Variants of a nanobody against an HTH cro/C1-type domain-containing protein

Target, an HTH cro/C1-type domain-containing protein: MMKSHPHPGELLREDVLLPLGIEVTDAAQRLGMSRTALSRVINGHAGISPDLAIRLERAGVSTARFWMALQTNYELSRAEQRGQPAVQRLQAA

Starting nanobody, numbered sequentially along the chain: EVQLVESGGGLVQAGGSLRLSCAASGFTIGLRLIYWYRQAPGKQRVVVASIFRDGVTDYSNSVKGRFTISRDNAKNTVYLQMNSLKPEDTAVYYCARYTFSGGIITQHWGQGTQVTVSS

Here is the predicted structure of the unmutated complex.
Amino acid sequence: MMKSHPHPGELLREDVLLPLGIEVTDAAQRLGMSRTALSRVINGHAGISPDLAIRLERAGVSTARFWMALQTNYELSRAEQRGQPAVQRLQAA
Amino acid sequence: EVQLVESGGGLVQAGGSLRLSCAASGFTIGLRLIYWYRQAPGKQRVVVASIFRDGVTDYSNSVKGRFTISRDNAKNTVYLQMNSLKPEDTAVYYCARYTFSGGIITQHWGQGTQVTVSS
Repeated sequence: MMKSHPHPGELLREDVLLPLGIEVTDAAQRLGMSRTALSRVINGHAGISPDLAIRLERAGVSTARFWMALQTNYELSRAEQRGQPAVQRLQAA
Repeated sequence: EVQLVESGGGLVQAGGSLRLSCAASGFTIGLRLIYWYRQAPGKQRVVVASIFRDGVTDYSNSVKGRFTISRDNAKNTVYLQMNSLKPEDTAVYYCARYTFSGGIITQHWGQGTQVTVSS
């Protein structure tokens, strides 16, 4: 199911790993994580954690802030799609 | 160098159809994940469809069954066939991709094409 913003893990798979020809097992080893954990991320079943974002930066793949921004935009987009209750202002109007 | 140019937008009555085109230059469109996004006035830009390099497609729930993304590698172009259009489909439509080069990921968009669906 498509989200309102792409899942950052799908971008990592399709626009970084595949073009570089790096297999999931090799990428996981270089990033210091299990193949299963990385697979969940690149298949859209887990988010990019701050730890992974830092490791991606150290591995030469953009910046940790870029990955965290993508993850944030994705999560906010999902929360918008769920809908929110009526919210009152915390400041007087 | 990398460019995406959307076209095919216009004014159409509800229930009508439009086909949008996304012509690429500076890269081979069939080797890349390509997105169609839309942005309604005052709203955030959202993904409506994508096509993976292997040809697998994905759709948002709001357009599934009505929109079809497709690709013509000979023309280096991705299409969005939009059927059964509704007023809520009114938006500027963009095609987009990401590049990874020199340690930097860059998002590329076209200028967008306006779709207006009248009730």

All structures and outcomes below were predicted by computation, and none was measured in an experiment.

1. F52K+Y98I was predicted to bind more weakly than the starting design. In the starting binder, Phe52 of CDR2 lay against target Glu14, and Tyr98 of CDR3 against target Leu11. The variant could not be placed reliably on the target, so its contacts were unknown. Removing two aromatic rings may have cost packing surface, but the effects of the two changes could not be separated. The pair was not kept.

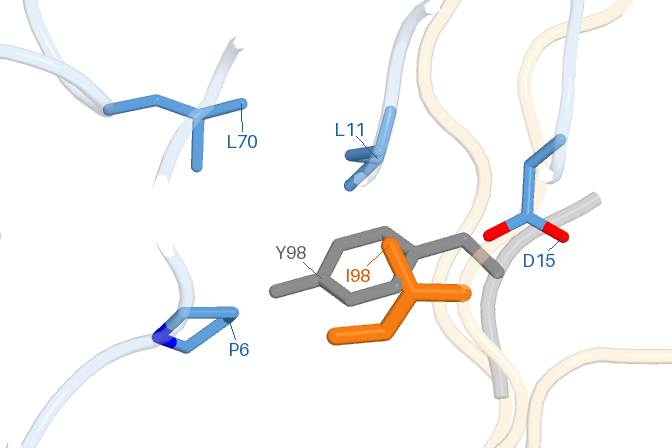
Y98I overlaid on the earlier pose near target Pro6, Leu11, Asp15 and Leu70, with the old side chain gray, the new one orange and target residues blue. The close-ups each come from a single predicted structure, whose polar contacts are dashed; the description keeps to bonds found in a majority of the models.

2. For Y98W+I105F, the predicted effect was negative. These two CDR3 positions had shared target Leu11, and binder Ile105 had also reached target Ser62, Phe66 and Trp67. No dependable binding mode emerged for the variant. Enlarging two side chains that met at the same leucine may have crowded this largely hydrophobic patch.

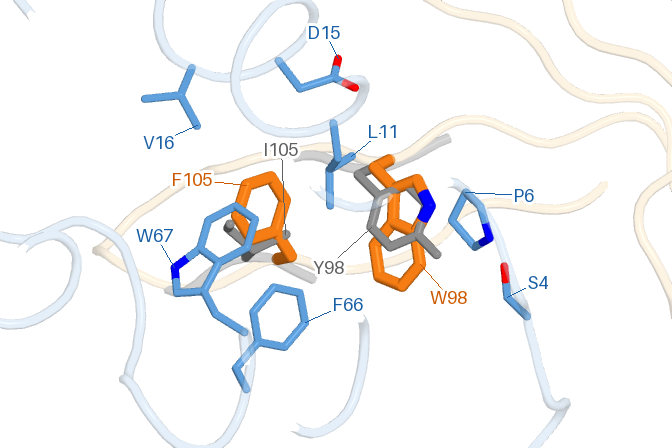
Y98W+I105F, with target residues including Leu11, Val16, Phe66 and Trp67.

3. The F100L variant was expected to be a weaker binder than the starting design. Phe100 in CDR3 had rested on a nonpolar surface formed by target Val16 and Leu20, in a helical segment, and Gly60 and Val61, in a loop. Leucine is also hydrophobic but lacks the broad ring, and may have spanned this surface less well. The variant's placement was too uncertain to confirm this.

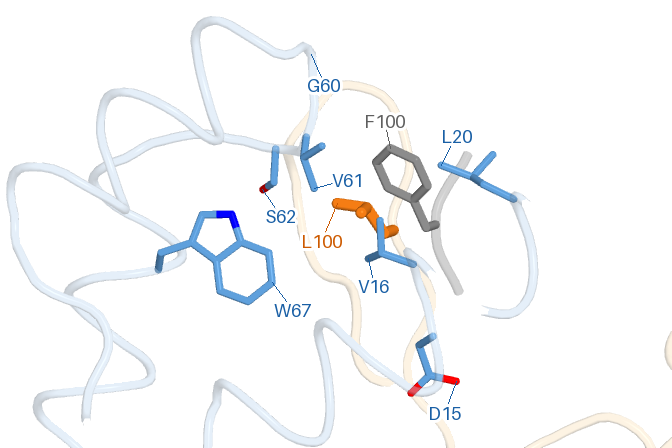
F100L overlaid on the earlier pose near target Val16, Leu20, Gly60 and Val61.

4. V56S had a positive predicted effect and became the best design so far. Neither valine nor serine at this CDR2 position made a consistent contact with the target. Elsewhere, binder Gln44 gained a contact with target Lys3, while binder Asp58 came close to the similarly charged target Glu10, which would ordinarily be unfavorable. These contacts did not clearly explain the gain.

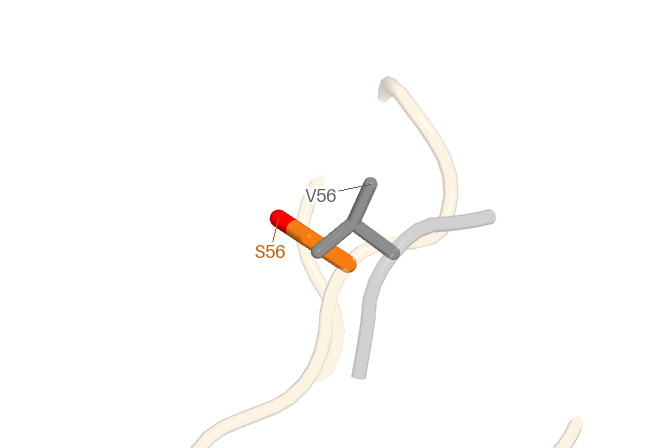
V56S, with no target residue near enough to be drawn.

5. With Y98N, the nanobody was predicted to bind more weakly than the best design so far. Binder Tyr98 had packed against target Leu11 and Asp15. Asn98 stayed against Asp15 and formed a hydrogen bond with it, but no longer reached Leu11. The new polar bond apparently did not compensate for the loss of ring packing on the leucine.

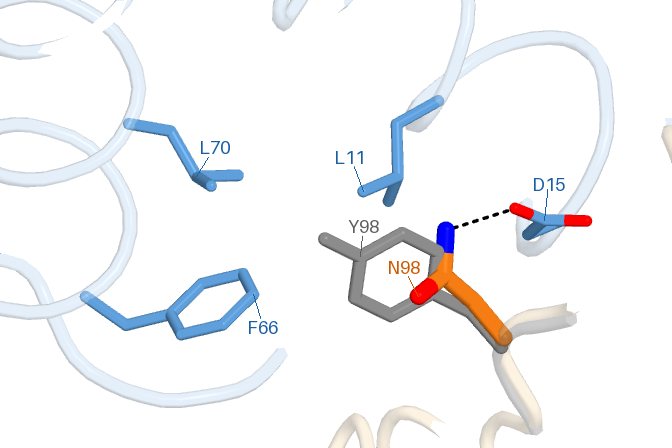
Y98N beside target Leu11, Asp15, Phe66 and Leu70.

6. The predicted effect of Y35W+R53E was negative. Tyr35 in CDR1 had rested on target Pro6, and the backbone of Arg53 in CDR2 had formed a hydrogen bond with target Glu14. The variant docked differently, with Trp35 against target Phe66 and Glu53 just grazing target Asn73. A bulkier ring, or a negative charge introduced near Glu14, could have disfavored the earlier arrangement, but neither change was tested alone.

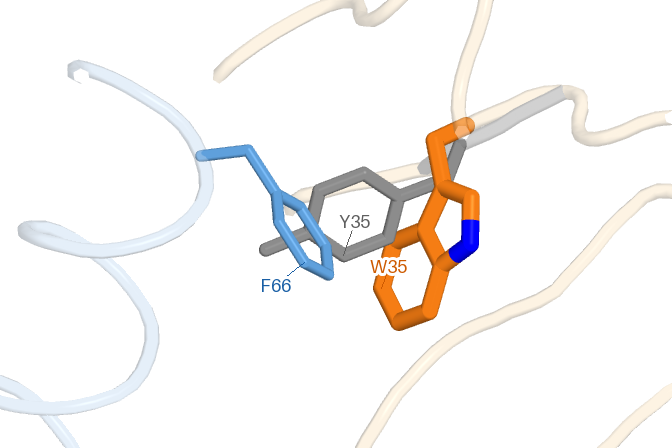
Y35W near target Phe66, with the earlier binder overlaid on the new pose.

7. I105Q was expected to give a much weaker binder. In the best design so far, Ile105 lay against target Ser62, Phe66 and Trp67, whereas the glutamine variant had no reliable placement. A polar amide is costly to remove from water unless it finds hydrogen-bonding partners, so the large loss suggested that this aromatic patch needed a nonpolar side chain.

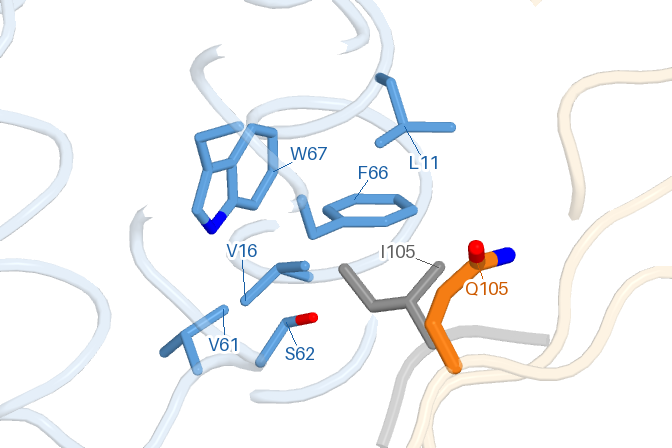
I105Q overlaid on the earlier pose near target Leu11, Ser62, Phe66 and Trp67.

8. R32K, in CDR1, had a negative predicted effect. Binder Arg32 had only brushed target Pro19, and Lys32 made similarly marginal contacts with target Asp15 and Pro19. Binder Tyr98 meanwhile lost its packing against Asp15. Because the positive charge was preserved, the loss may have reflected a small rearrangement around Asp15, although such light contacts offered little evidence.

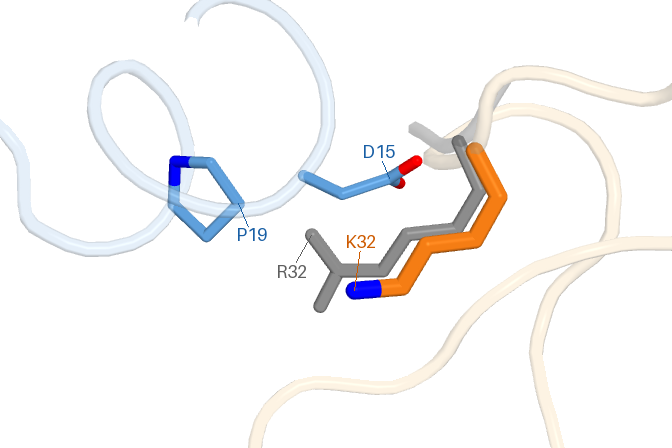
R32K beside target Asp15 and Pro19.

9. The Y35I variant was predicted to bind more weakly. Binder Ile35 still touched target Pro6, as the tyrosine had, but the contact between binder Gln44 and target Lys3 disappeared. Aromatic faces often stack well on proline rings, and a shorter, branched side chain may have preserved the contact without matching its quality.

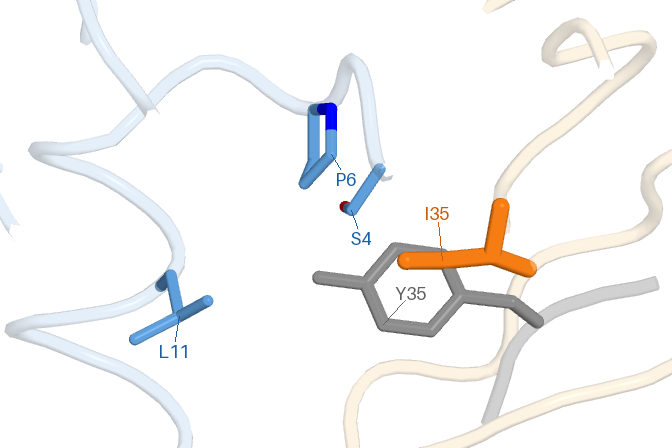
Y35I beside target Ser4, Pro6 and Leu11.

10. Made alone, I105F was expected to yield a weaker binder. Phe105 retained the isoleucine's contacts with target Ser62, Phe66 and Trp67 and extended to Leu11, Asp15 and Val16. At the same time, binder Tyr98 lost contact with target Asp15, and binder Phe100 with target Val16. The larger ring therefore seemed to take surface from its CDR3 neighbors, gaining reach at the expense of the loop's overall fit.

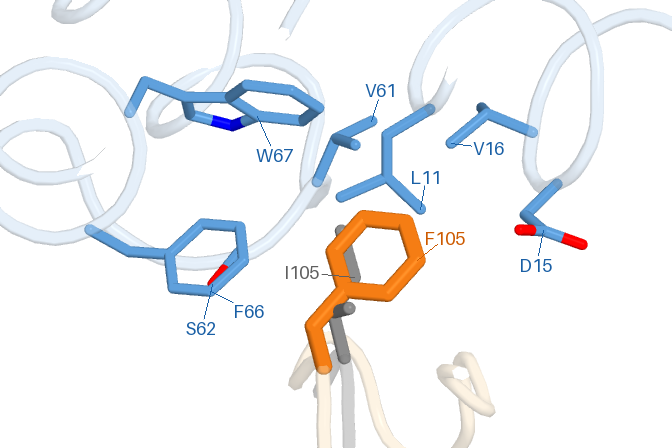
I105F among target residues including Leu11, Asp15, Val16, Phe66 and Trp67.

11. R32A was predicted to bind more tightly and joined V56S in the best design so far. Binder Arg32 had made only glancing contact with target Pro19, and Ala32 made no persistent contact. The new interactions appeared at binder Arg53, which settled against target Glu14 and Leu18 and formed a hydrogen bond to the Glu14 backbone. Removing a long, positively charged side chain from the edge of the interface may have allowed Arg53 to approach the target helix.

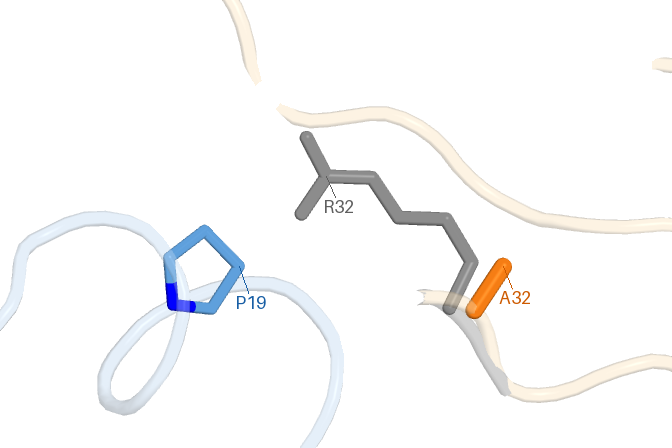
R32A beside target Pro19.

12. For A32R+T99D, the predicted effect was negative. The restored binder Arg32 skimmed target Asp15 and Pro19, while neither threonine nor aspartate at CDR3 position 99 engaged the target consistently. Binder Arg53 lost both its packing on target Glu14 and its hydrogen bond to that residue's backbone. This partial reversal of the preceding trial was consistent with Arg32 hindering Arg53, though a contribution from Asp99 could not be excluded. Ala32 and Thr99 were retained.

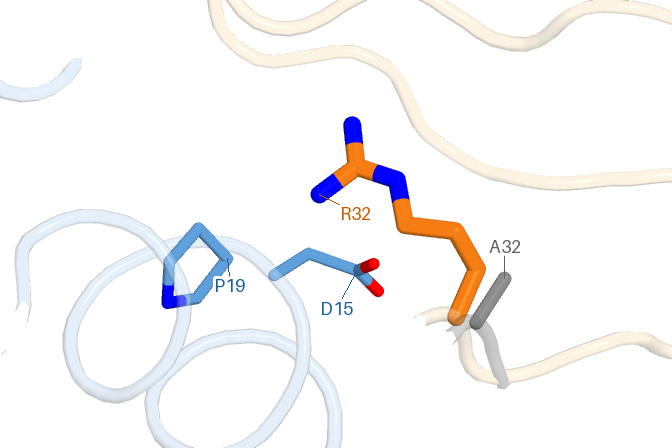
A32R beside target Asp15 and Pro19.

13. Y35D+F52R was predicted to bind far more weakly. Binder Tyr35 had covered target Pro6, and binder Phe52 had lain across target Glu10 and Glu14. No trustworthy complex was obtained for the variant. Aspartate would offer little packing to a proline and might be repelled by the nearby acidic helix, whereas arginine could in principle complement that helix. Chemistry thus pointed more toward Y35D, but the trial did not isolate it.

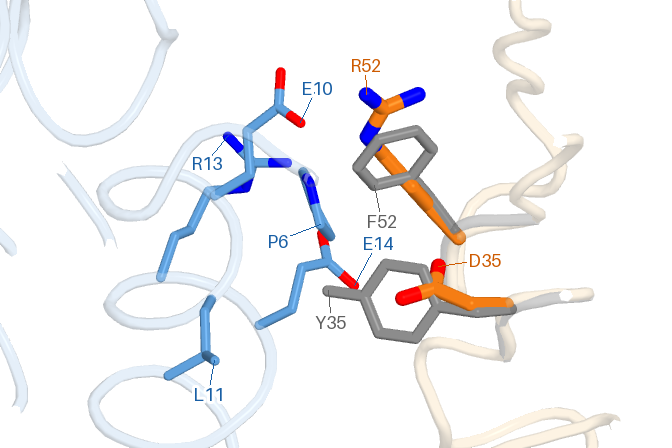
Y35D+F52R overlaid on the earlier pose near target Pro6, Glu10, Leu11, Arg13 and Glu14.

14. F100I had a strongly negative predicted effect. Binder Phe100 had contacted target Val16, Leu20 and Val61, and with isoleucine the binding mode became uncertain. Together with F100L, this suggested that hydrophobicity alone was insufficient here, and that a large, flat side chain was needed to bridge the target's helix and loop.

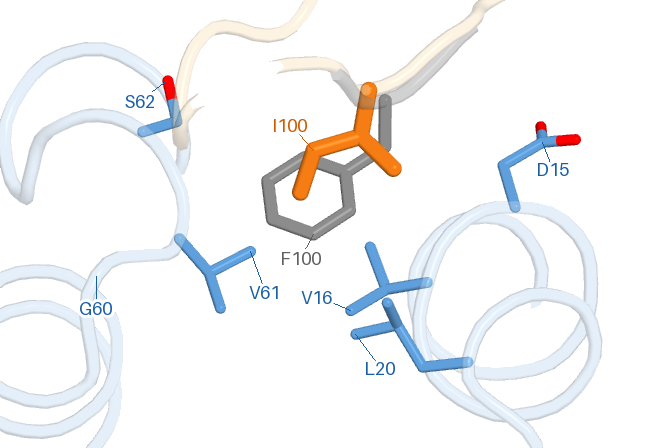
F100I overlaid on the earlier pose near target Val16, Leu20, Gly60 and Val61.

15. The F52Y+Y98F variant was expected to be a weaker binder. Binder Tyr52 remained against target Glu14 but exchanged the phenylalanine's packing on target Glu10 for a hydrogen bond. Binder Phe98 touched target Leu11 and Asp15, just as the tyrosine had. One hydroxyl group had been added and another removed, and the contacts did not reveal which was responsible.

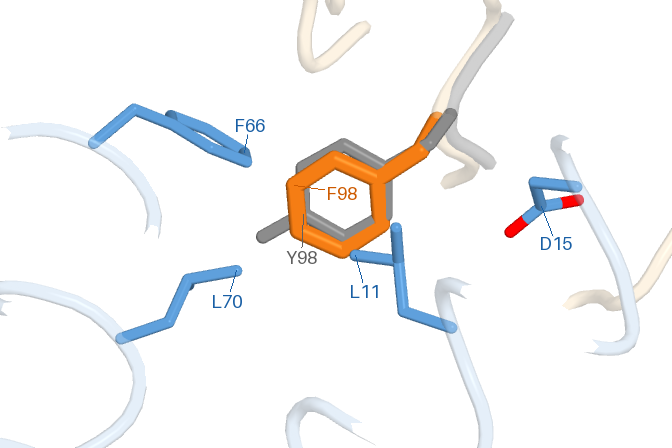
Y98F beside target Leu11, Asp15, Phe66 and Leu70.

16. With F52K+F100W, the nanobody was predicted to bind more tightly, and both changes were kept. Binder Lys52 preserved the packing on target Glu10 and Glu14 and added a salt bridge to Glu10. Binder Trp100 retained target Val16, Leu20 and Val61, and also lay against Gly60 and formed a hydrogen bond to its backbone. Elsewhere, target Glu10 gained packing from binder Leu33 and a hydrogen bond from binder Tyr35. Binder Tyr98 exchanged target Asp15 for Phe66, and binder Arg53 lost its hydrogen bond to the Glu14 backbone. Each new side chain thus kept the old packing while adding a polar interaction, a plausible basis for the gain, although neither could be credited alone. Lys52 had also been present in trial 1, which suggested, without proving, that Y98I had caused that loss.

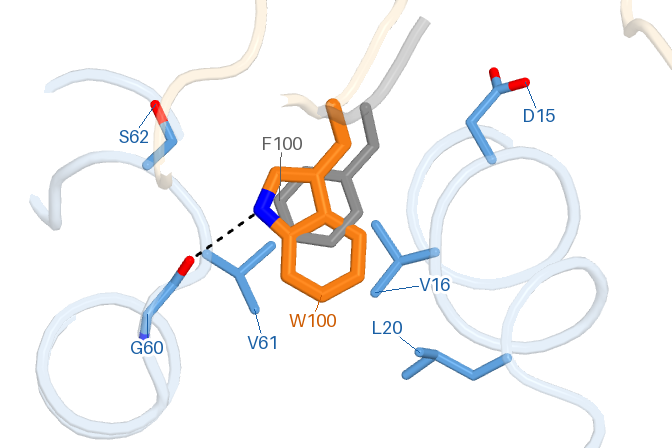
F100W among target residues including Val16, Leu20, Gly60 and Val61.

The best design overall carried R32A+F52K+V56S+F100W. It was expected to be a much stronger binder than the starting design, and its interface was predicted with confidence.

Final sequence: EVQLVESGGGLVQAGGSLRLSCAASGFTIGLALIYWYRQAPGKQRVVVASIKRDGSTDYSNSVKGRFTISRDNAKNTVYLQMNSLKPEDTAVYYCARYTWSGGIITQHWGQGTQVTVSS

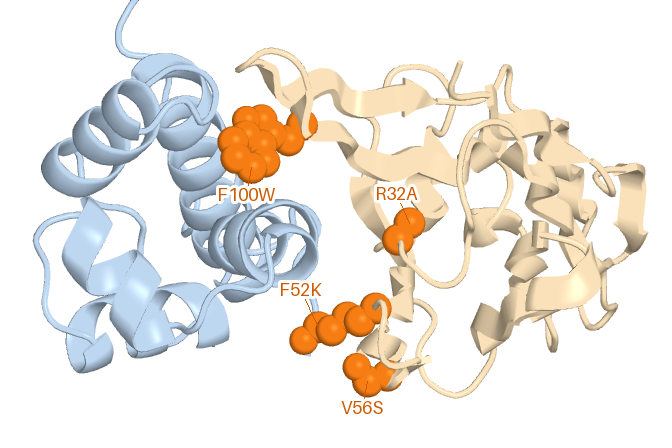
The whole final complex, with the target pale blue, the binder pale orange and the side chains of R32A+F52K+V56S+F100W as orange spheres.

Taken together, the predictions favored a binder whose CDR3 closely fitted the target's hydrophobic surface. Position 100 called for a large aromatic side chain, phenylalanine or tryptophan, across target Val16, Leu20, Gly60 and Val61. Position 105 did best with the medium-sized, nonpolar isoleucine against target Leu11, Ser62, Phe66 and Trp67. Tyrosine was favored both at position 98, against target Leu11, and at CDR1 position 35, against target Pro6.

Along the target's acidic helix, the favored design combined packing with positive charge. Binder Lys52 and Arg97 formed salt bridges with target Glu10 and Asp15, respectively, and binder Arg53 lay against target Glu14 and Leu18. Backbone hydrogen bonds joined binder Val47, Tyr59 and Gly103 to target Ser4, Met2 and Ser62, respectively, although these three positions, like Arg97, were never varied. Small residues were preferred at binder positions 32 and 56, where they made no lasting contact.

The predictions disfavored aliphatic replacements at binder positions 35 and 100, asparagine at 98, a polar or bulkier residue at 105, and a long basic side chain at 32. Added hydrogen bonds and wider contacts accompanied tighter predicted binding when the changed residues also preserved the main hydrophobic packing, and did not appear to substitute for it.